# Tuning a nanobody against a bacterial thymidylate synthase

The nanobody covered a patch of strands and adjoining loops on its target, a bacterial thymidylate synthase (possibly a single domain of it). This surface mixed aliphatic and aromatic side chains with exposed backbone and several acidic residues.

Target sequence: MTRRSIPDSAMLEADGEVLATHFAEEVVVLNLRDGVYYGLEDVGARIWHLLQQPISIVGLRDALVADYDVEPTRCERDVRVLVGELAAKGLIKVREDA

Starting nanobody: QVQLVESGGGSVQAGGSLRLSCAASGQTLDNYIIGWFRQAPGKEREGVAALVWSNGQTYYADSVKGRFTVSLDNAKNTVYLQMNSLKPEDTALYYCAAVDYRRREGSFNDPDSYWGQGTQVTVSA

The predicted pose of the binder on its target:
Amino acid sequence: MTRRSIPDSAMLEADGEVLATHFAEEVVVLNLRDGVYYGLEDVGARIWHLLQQPISIVGLRDALVADYDVEPTRCERDVRVLVGELAAKGLIKVREDA
Amino acid sequence: QVQLVESGGGSVQAGGSLRLSCAASGQTLDNYIIGWFRQAPGKEREGVAALVWSNGQTYYADSVKGRFTVSLDNAKNTVYLQMNSLKPEDTALYYCAAVDYRRREGSFNDPDSYWGQGTQVTVSA
Repeated sequence: MTRRSIPDSAMLEADGEVLATHFAEEVVVLNLRDGVYYGLEDVGARIWHLLQQPISIVGLRDALVADYDVEPTRCERDVRVLVGELAAKGLIKVREDA
Repeated sequence: QVQLVESGGGSVQAGGSLRLSCAASGQTLDNYIIGWFRQAPGKEREGVAALVWSNGQTYYADSVKGRFTVSLDNAKNTVYLQMNSLKPEDTALYYCAAVDYRRREGSFNDPDSYWGQGTQVTVSA
């Protein structure tokens, strides 16, 4: 059972077996194997887009701060919450040796 | 409350086709994902296809991609699974299921999901 705390240096990427469709500002992420889903809107959908390539929590924060004019510390906290939920549901891969 | 009723199962020879129906009633399904799952004897239930009601987006397991097509008839409140080029390994009890995906995460196995009773598909060699 992997830890839920994700180090700053860990590389994150959408799981290759996870299916998603992009439709306007909404994304539904679905793993058909176990029937787990996550609905994402707005910033969450942007985060999912960024996760299509390996990226760190700091990388996500910096991209979102650049895109959305948000306070960086709050942004990082909110990113960690969402990424943690996606990881716990098996929707992203976490590589700690990056 | 949502009620789901599957139909269209039956026996067919390998290479044949069947169309399953999942008729939904009880309320509008605009915020739902409709999934098709199957369970063969002695195996765990697996998802084979899904459709997001509001936008028509579809999902397929690799084992059925290119052979199965999910579609929606909004006027009849019915989701279809067209199964072509059937193989004996497609033999299973097929279920449709529905989950409300709006602003939340979850699973088709959660207590607030809806499931039909299932329809049997048997593919003989």

Numbering runs sequentially along each chain and follows no antibody scheme. All structures and outcomes were computed from predicted complexes, with nothing measured. Each step was built on and compared with the reference, meaning the best design up to that point.

## Step 1: CDR2 position 54

The first substitution was S to W at position 54, where the serine had no steady target contact. It was predicted to be beneficial, and W54 joined the reference. The tryptophan packed against target H22 and F23 and hydrogen-bonded to the H22 backbone. Its large ring probably covered surface that serine could not reach, although the pose shifted and binder I33 lost its packing.

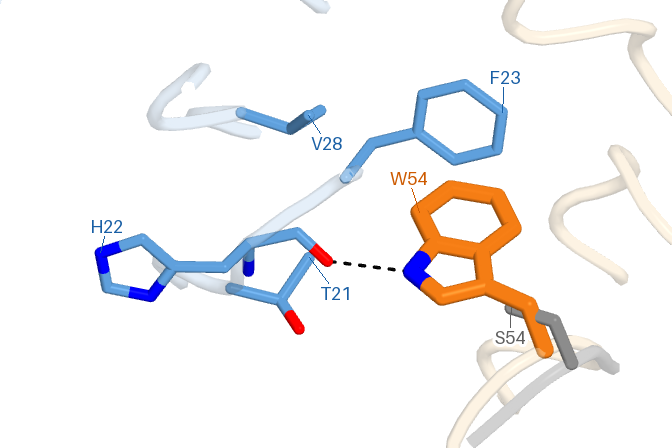
S to W at position 54 near target T21, H22 and F23, with the old side chain gray, the new one orange and target residues blue. Each close-up shows one of several predicted models, with close polar atoms joined by dashes; the text counts only contacts that most of the models share.

## Step 2: Positions 59 and 101

This step combined Y to A at position 59 (CDR2) with Y to L at position 101 (CDR3). Y59 had touched target L19 and hydrogen-bonded to the A20 backbone. Y101 had lain against target F23, E26, V28, Y37 and G39, hydrogen-bonding to E26.

The pair was predicted to be beneficial and was kept. A59 still touched L19, while L101 retained F23, V28 and Y37. Leucine plausibly suited that hydrophobic cluster, but neither substitution was tested alone.

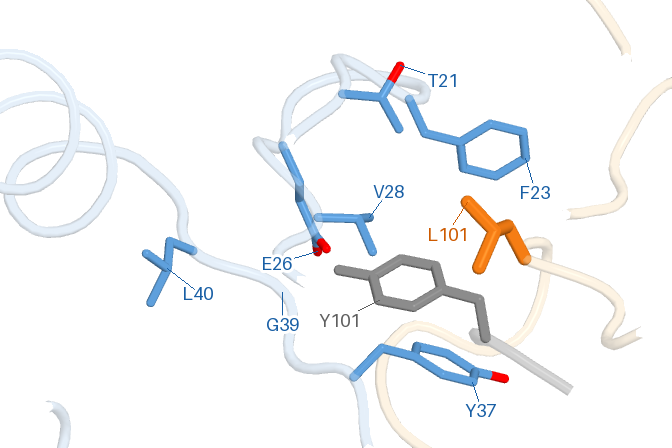
Y to L at position 101, with target F23, E26, V28 and Y37.

## Step 3: Positions 57, 102 and 105

The substitutions were Q to E at position 57, R to S at position 102 and E to I at position 105. Q57 had hydrogen-bonded to target T21 and the A20 backbone, R102 had packed on target F23, and E105 on target Y38.

Together they were predicted to be beneficial, and all were carried forward. E57 kept the T21 bond and packing, whereas S102 and I105 only grazed the target. The contacts did not clearly explain the gain.

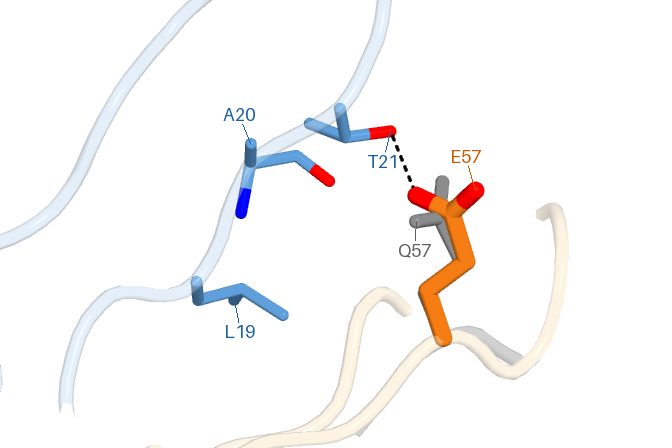
Q to E at position 57, with target L19, A20 and T21.

## Step 4: CDR3 position 101

Next came L to H at position 101, replacing the leucine set against target F23, V28 and Y37. The prediction was strongly deleterious, so leucine stayed. Histidine kept F23 and V28 but lost Y37. A polar ring probably fitted this greasy site poorly, and new backbone hydrogen bonds elsewhere did not compensate.

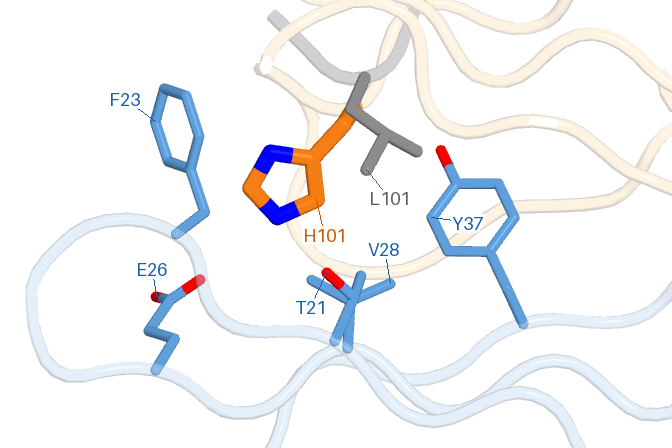
L to H at position 101, with target F23, V28 and Y37.

## Step 5: Positions 31, 57 and 101

Here the substitutions were N to R at position 31 (CDR1), E to S at position 57 and L to I at position 101. N31 had touched target F23, E57 had bonded to target T21, and L101 had occupied the hydrophobic cluster.

The set was predicted to be strongly deleterious and was dropped. R31 and I101 kept the same partners, but S57 lost the T21 hydrogen bond. That loss may have mattered, as may isoleucine's different branching.

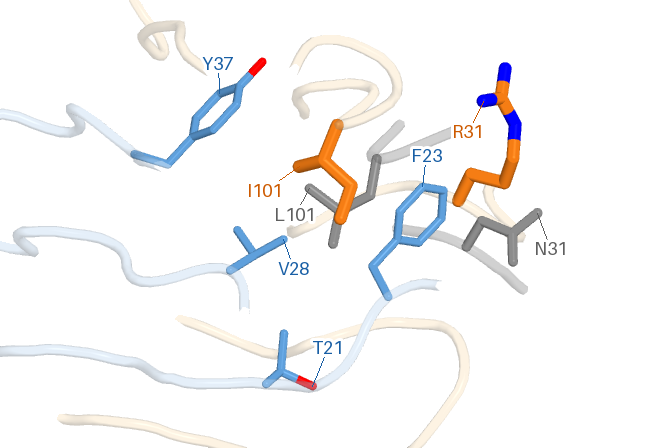
L to I at position 101 and N to R at position 31, with target F23, V28 and Y37.

## Step 6: Positions 99 and 104

V to W at position 99 was paired with R to Y at position 104. V99 had packed on target Y37, which R104 only brushed.

A strongly deleterious prediction left the reference unchanged. W99 added target G35, and Y104 reached target V28, Y37 and the G39 backbone. However, binder G106 lost its backbone pairing with Y37, and binder F108 left target L30. The added bulk probably displaced CDR3.

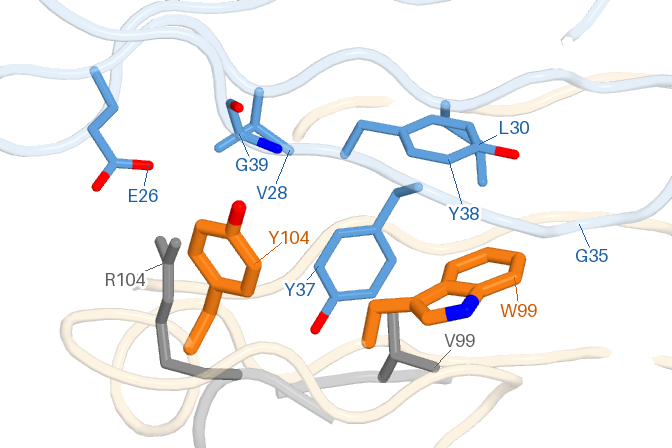
R to Y at position 104 and V to W at position 99, with target V28, G35, Y37 and G39.

## Step 7: CDR3 position 113

S to A at position 113 replaced a residue with no steady target contact. It was predicted to be neutral and was not kept. Alanine made no contact either, which probably explained the indifference.

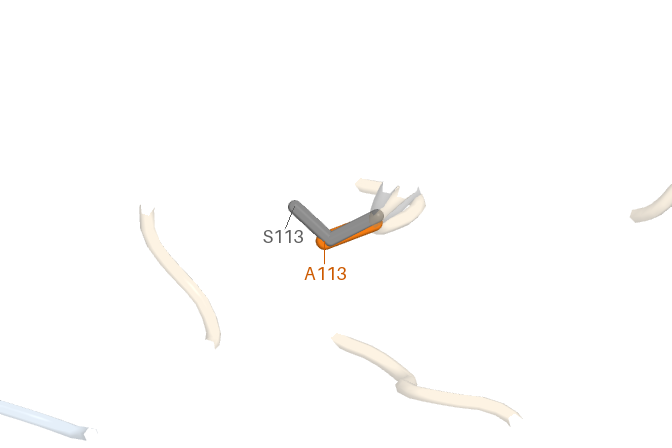
S to A at position 113, with no target residue near enough to draw.

## Step 8: Positions 107 and 108

This step made S to A at position 107 and F to E at position 108. S107 had touched target V36, while F108 had packed on target L30 and G35 and paired with the G35 backbone.

The combination was predicted to be strongly deleterious and was discarded. Neither new residue held a steady contact, and the backbone pairing of binder G106 with target Y37 disappeared too. Putting a charge on a nonpolar patch was the likelier cause, though it was not isolated.

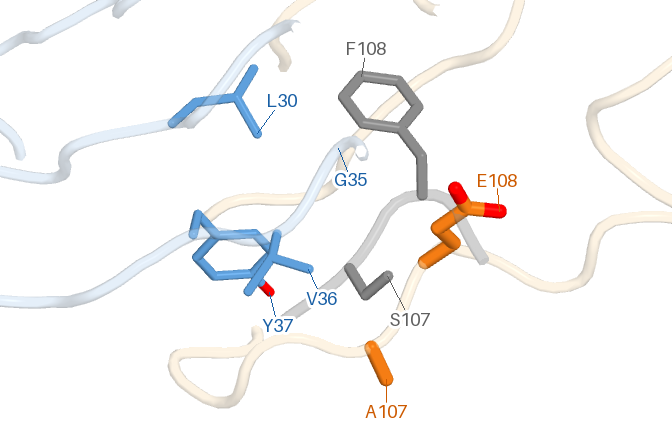
F to E at position 108 and S to A at position 107, with target L30, G35 and V36.

## Step 9: Positions 54 and 59

W to S at position 54 and A to Y at position 59 restored two starting residues. W54 had packed on target T21 and F23, and A59 on target L19.

The reversal was predicted to be strongly deleterious and was not adopted. Y59 regained its bond to the target A20 backbone, but S54 scarcely reached F23, and binder I33 and V52 lost L19. Given step 1, losing the tryptophan probably contributed.

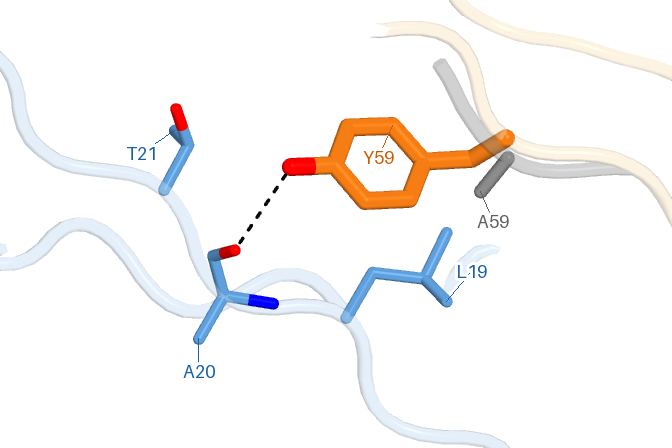
A to Y at position 59, with target L19, A20 and T21.

## Step 10: Positions 99, 104 and 108

The substitutions were V to I at position 99, R to Y at position 104 and F to P at position 108. V99 and, faintly, R104 had touched target Y37, while F108 had held target L30 and G35.

This trio was set aside after a strongly deleterious prediction. I99 reached L30 and Y104 packed on Y37, but P108 lost both of phenylalanine's partners and binder G106 lost its pairing. Proline lacks both an aromatic ring and a backbone NH, which may have loosened the loop.

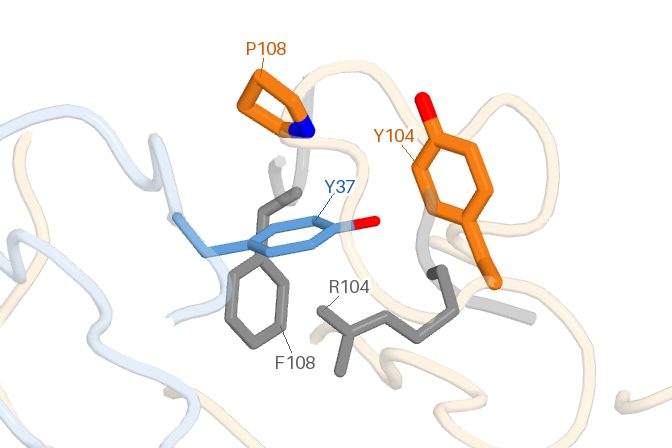
F to P at position 108 and R to Y at position 104, with target Y37.

## Step 11: Positions 101, 102 and 106

L to D at position 101 came with S to T at position 102 and G to K at position 106. L101 had sat among target F23, V28 and Y37, S102 had grazed F23, and G106 had made backbone hydrogen bonds to Y37.

They were predicted to be strongly deleterious and were rejected. No reliable bound arrangement emerged, so new contacts could not be read. A charge in the hydrophobic cluster and a long side chain replacing glycine were both plausible causes.

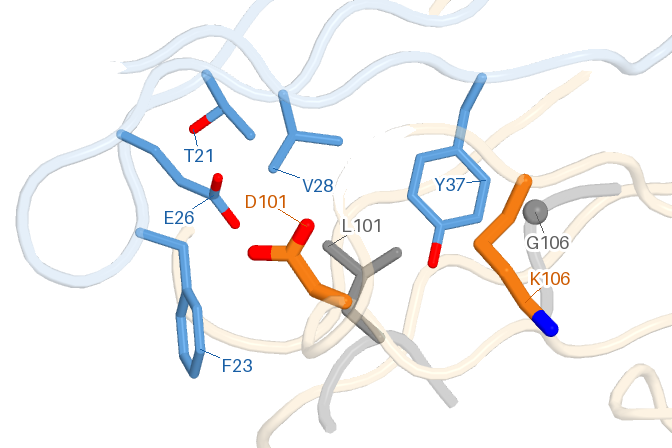
L to D at position 101 and G to K at position 106, with target F23, V28 and Y37.

## Step 12: Positions 99 and 102

This step tried V to G at position 99 and S to R at position 102. V99 had rested on target Y37, and S102 had lightly touched target F23.

The prediction was strongly deleterious, and the reference stood. R102 packed on F23 and binder R104 gained a salt bridge to target E41, but G99 hardly met Y37. Removing valine's side chain may have left that ring poorly supported.

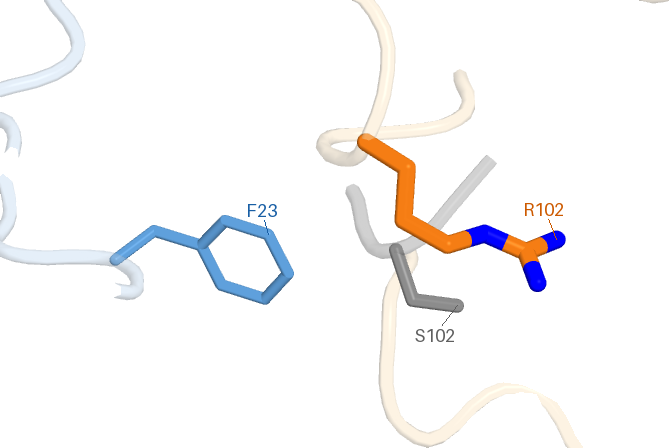
S to R at position 102, with target F23.

## Step 13: CDR3 position 107

S to N at position 107 altered a residue lying against target V36. It was predicted to be deleterious, so serine remained. Asparagine still touched V36, and the contacts offered no explanation.

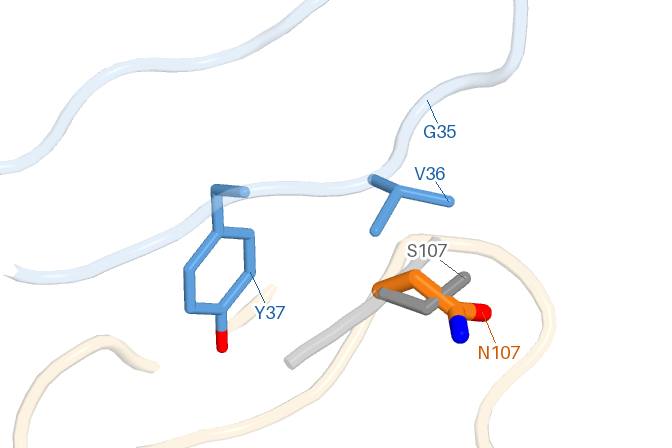
S to N at position 107, with target G35, V36 and Y37.

## Step 14: Positions 101, 106 and 107

The substitutions were L to Q at position 101, G to T at position 106 and S to Y at position 107. L101 had packed in the hydrophobic cluster, G106 had bonded to target Y37, and S107 had touched target V36.

Predicted to be strongly deleterious, the set was dropped. Those partners were retained, and Q101 even hydrogen-bonded to Y37, but binder I33, F37 and V99 lost packing. Extra polarity at 101 or bulk in the loop may have disturbed the fit.

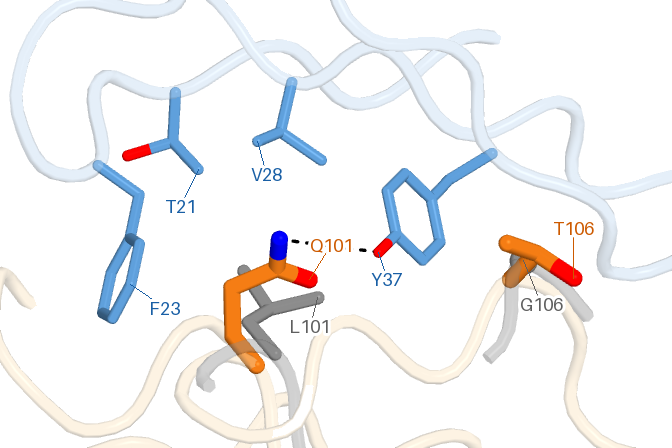
L to Q at position 101 and G to T at position 106, with target F23, V28 and Y37.

## Step 15: Positions 57 and 99

E to Q at position 57 accompanied V to F at position 99. E57 had bonded to target T21, and V99 had packed on target Y37.

The pair was predicted to be deleterious and was not kept. Q57 added a bond to the target A20 backbone and F99 reached target G35, yet binder G106 lost its Y37 pairing. That pairing vanished in every variant with a larger residue at 99, suggesting crowding.

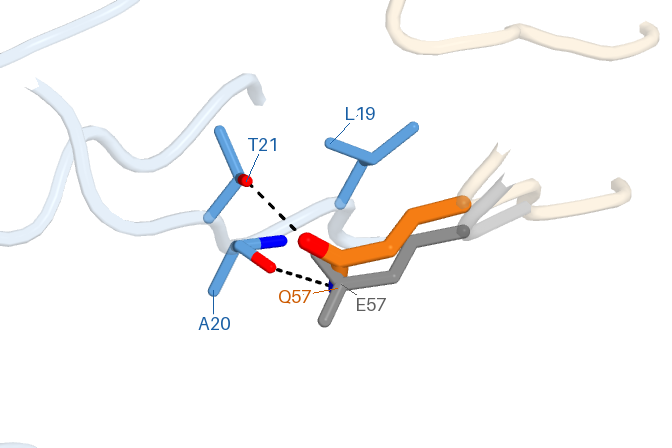
E to Q at position 57, with target L19, A20 and T21.

## Step 16: CDR3 position 107

S to R at position 107 again replaced the serine beside target V36. This was predicted to be deleterious, leaving the reference intact. Arginine found no steady contact. Since asparagine also fared worse despite keeping V36, the loop may simply have preferred a small residue here.

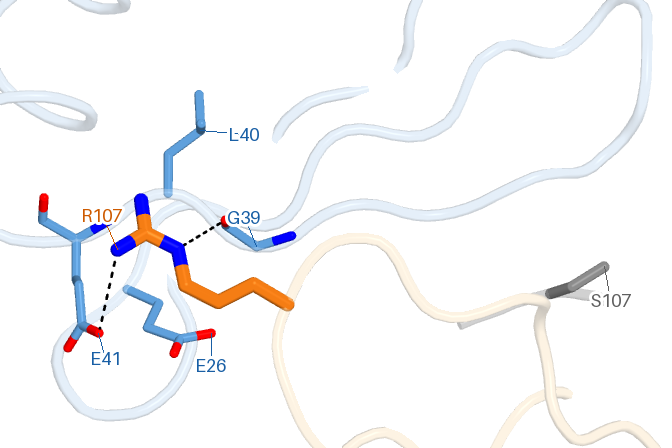
S to R at position 107, with target E26, G39, L40 and E41.

## Step 17: Positions 58, 105 and 112

This step combined T to Y at position 58, I to T at position 105 and D to G at position 112. T58 had skimmed target L19, I105 had skimmed target Y37, and D112 had no steady contact.

The combination was predicted to be beneficial and became the reference. Y58 and G112 added no contacts, and binder S107 lost target V36, but T105 made a backbone hydrogen bond to Y37. That bond may have helped seat CDR3, though no single substitution could be credited.

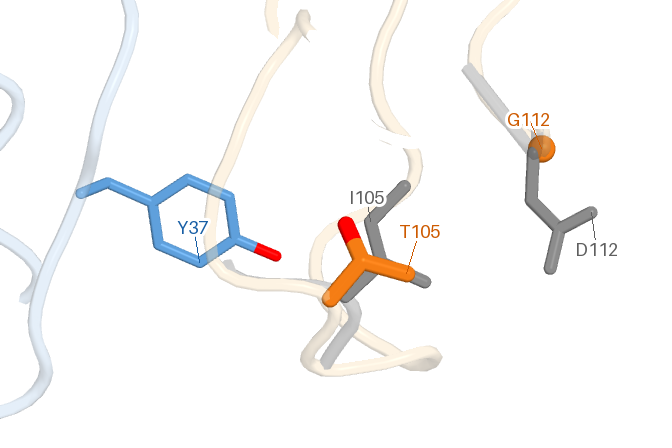
I to T at position 105 and D to G at position 112, with target Y37.

## What this target wanted

The step 17 design was the best overall, predicted to be far better than the start and to form a confidently modelled interface.

Final nanobody: QVQLVESGGGSVQAGGSLRLSCAASGQTLDNYIIGWFRQAPGKEREGVAALVWWNGEYAYADSVKGRFTVSLDNAKNTVYLQMNSLKPEDTALYYCAAVDLSRRTGSFNDPGSYWGQGTQVTVSA

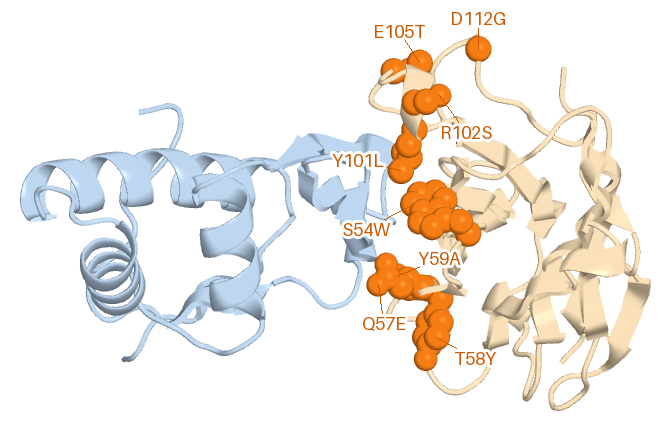
The final complex, with the target pale blue, the binder pale orange and side chains that differ from the start as orange spheres.

The predictions favored a large aromatic residue at binder position 54, over target T21 and F23, and leucine at 101, against target F23, V28 and Y37. Those two positions had support from single substitutions, as did serine at 107.

Evidence from combined substitutions pointed to a hydrogen-bonding partner for target T21 at binder position 57, a compact valine at 99 and phenylalanine at 108, over target L30 and G35. The favored design also kept backbone hydrogen bonds from binder T105, G106 and F108 to target Y37 and G35.

The predictions argued against polar or charged residues at 101, losing the ring at 108, resizing 99 and enlarging 106 or 107. Extra contacts did not pay off when they came at the cost of CDR3's backbone pairing.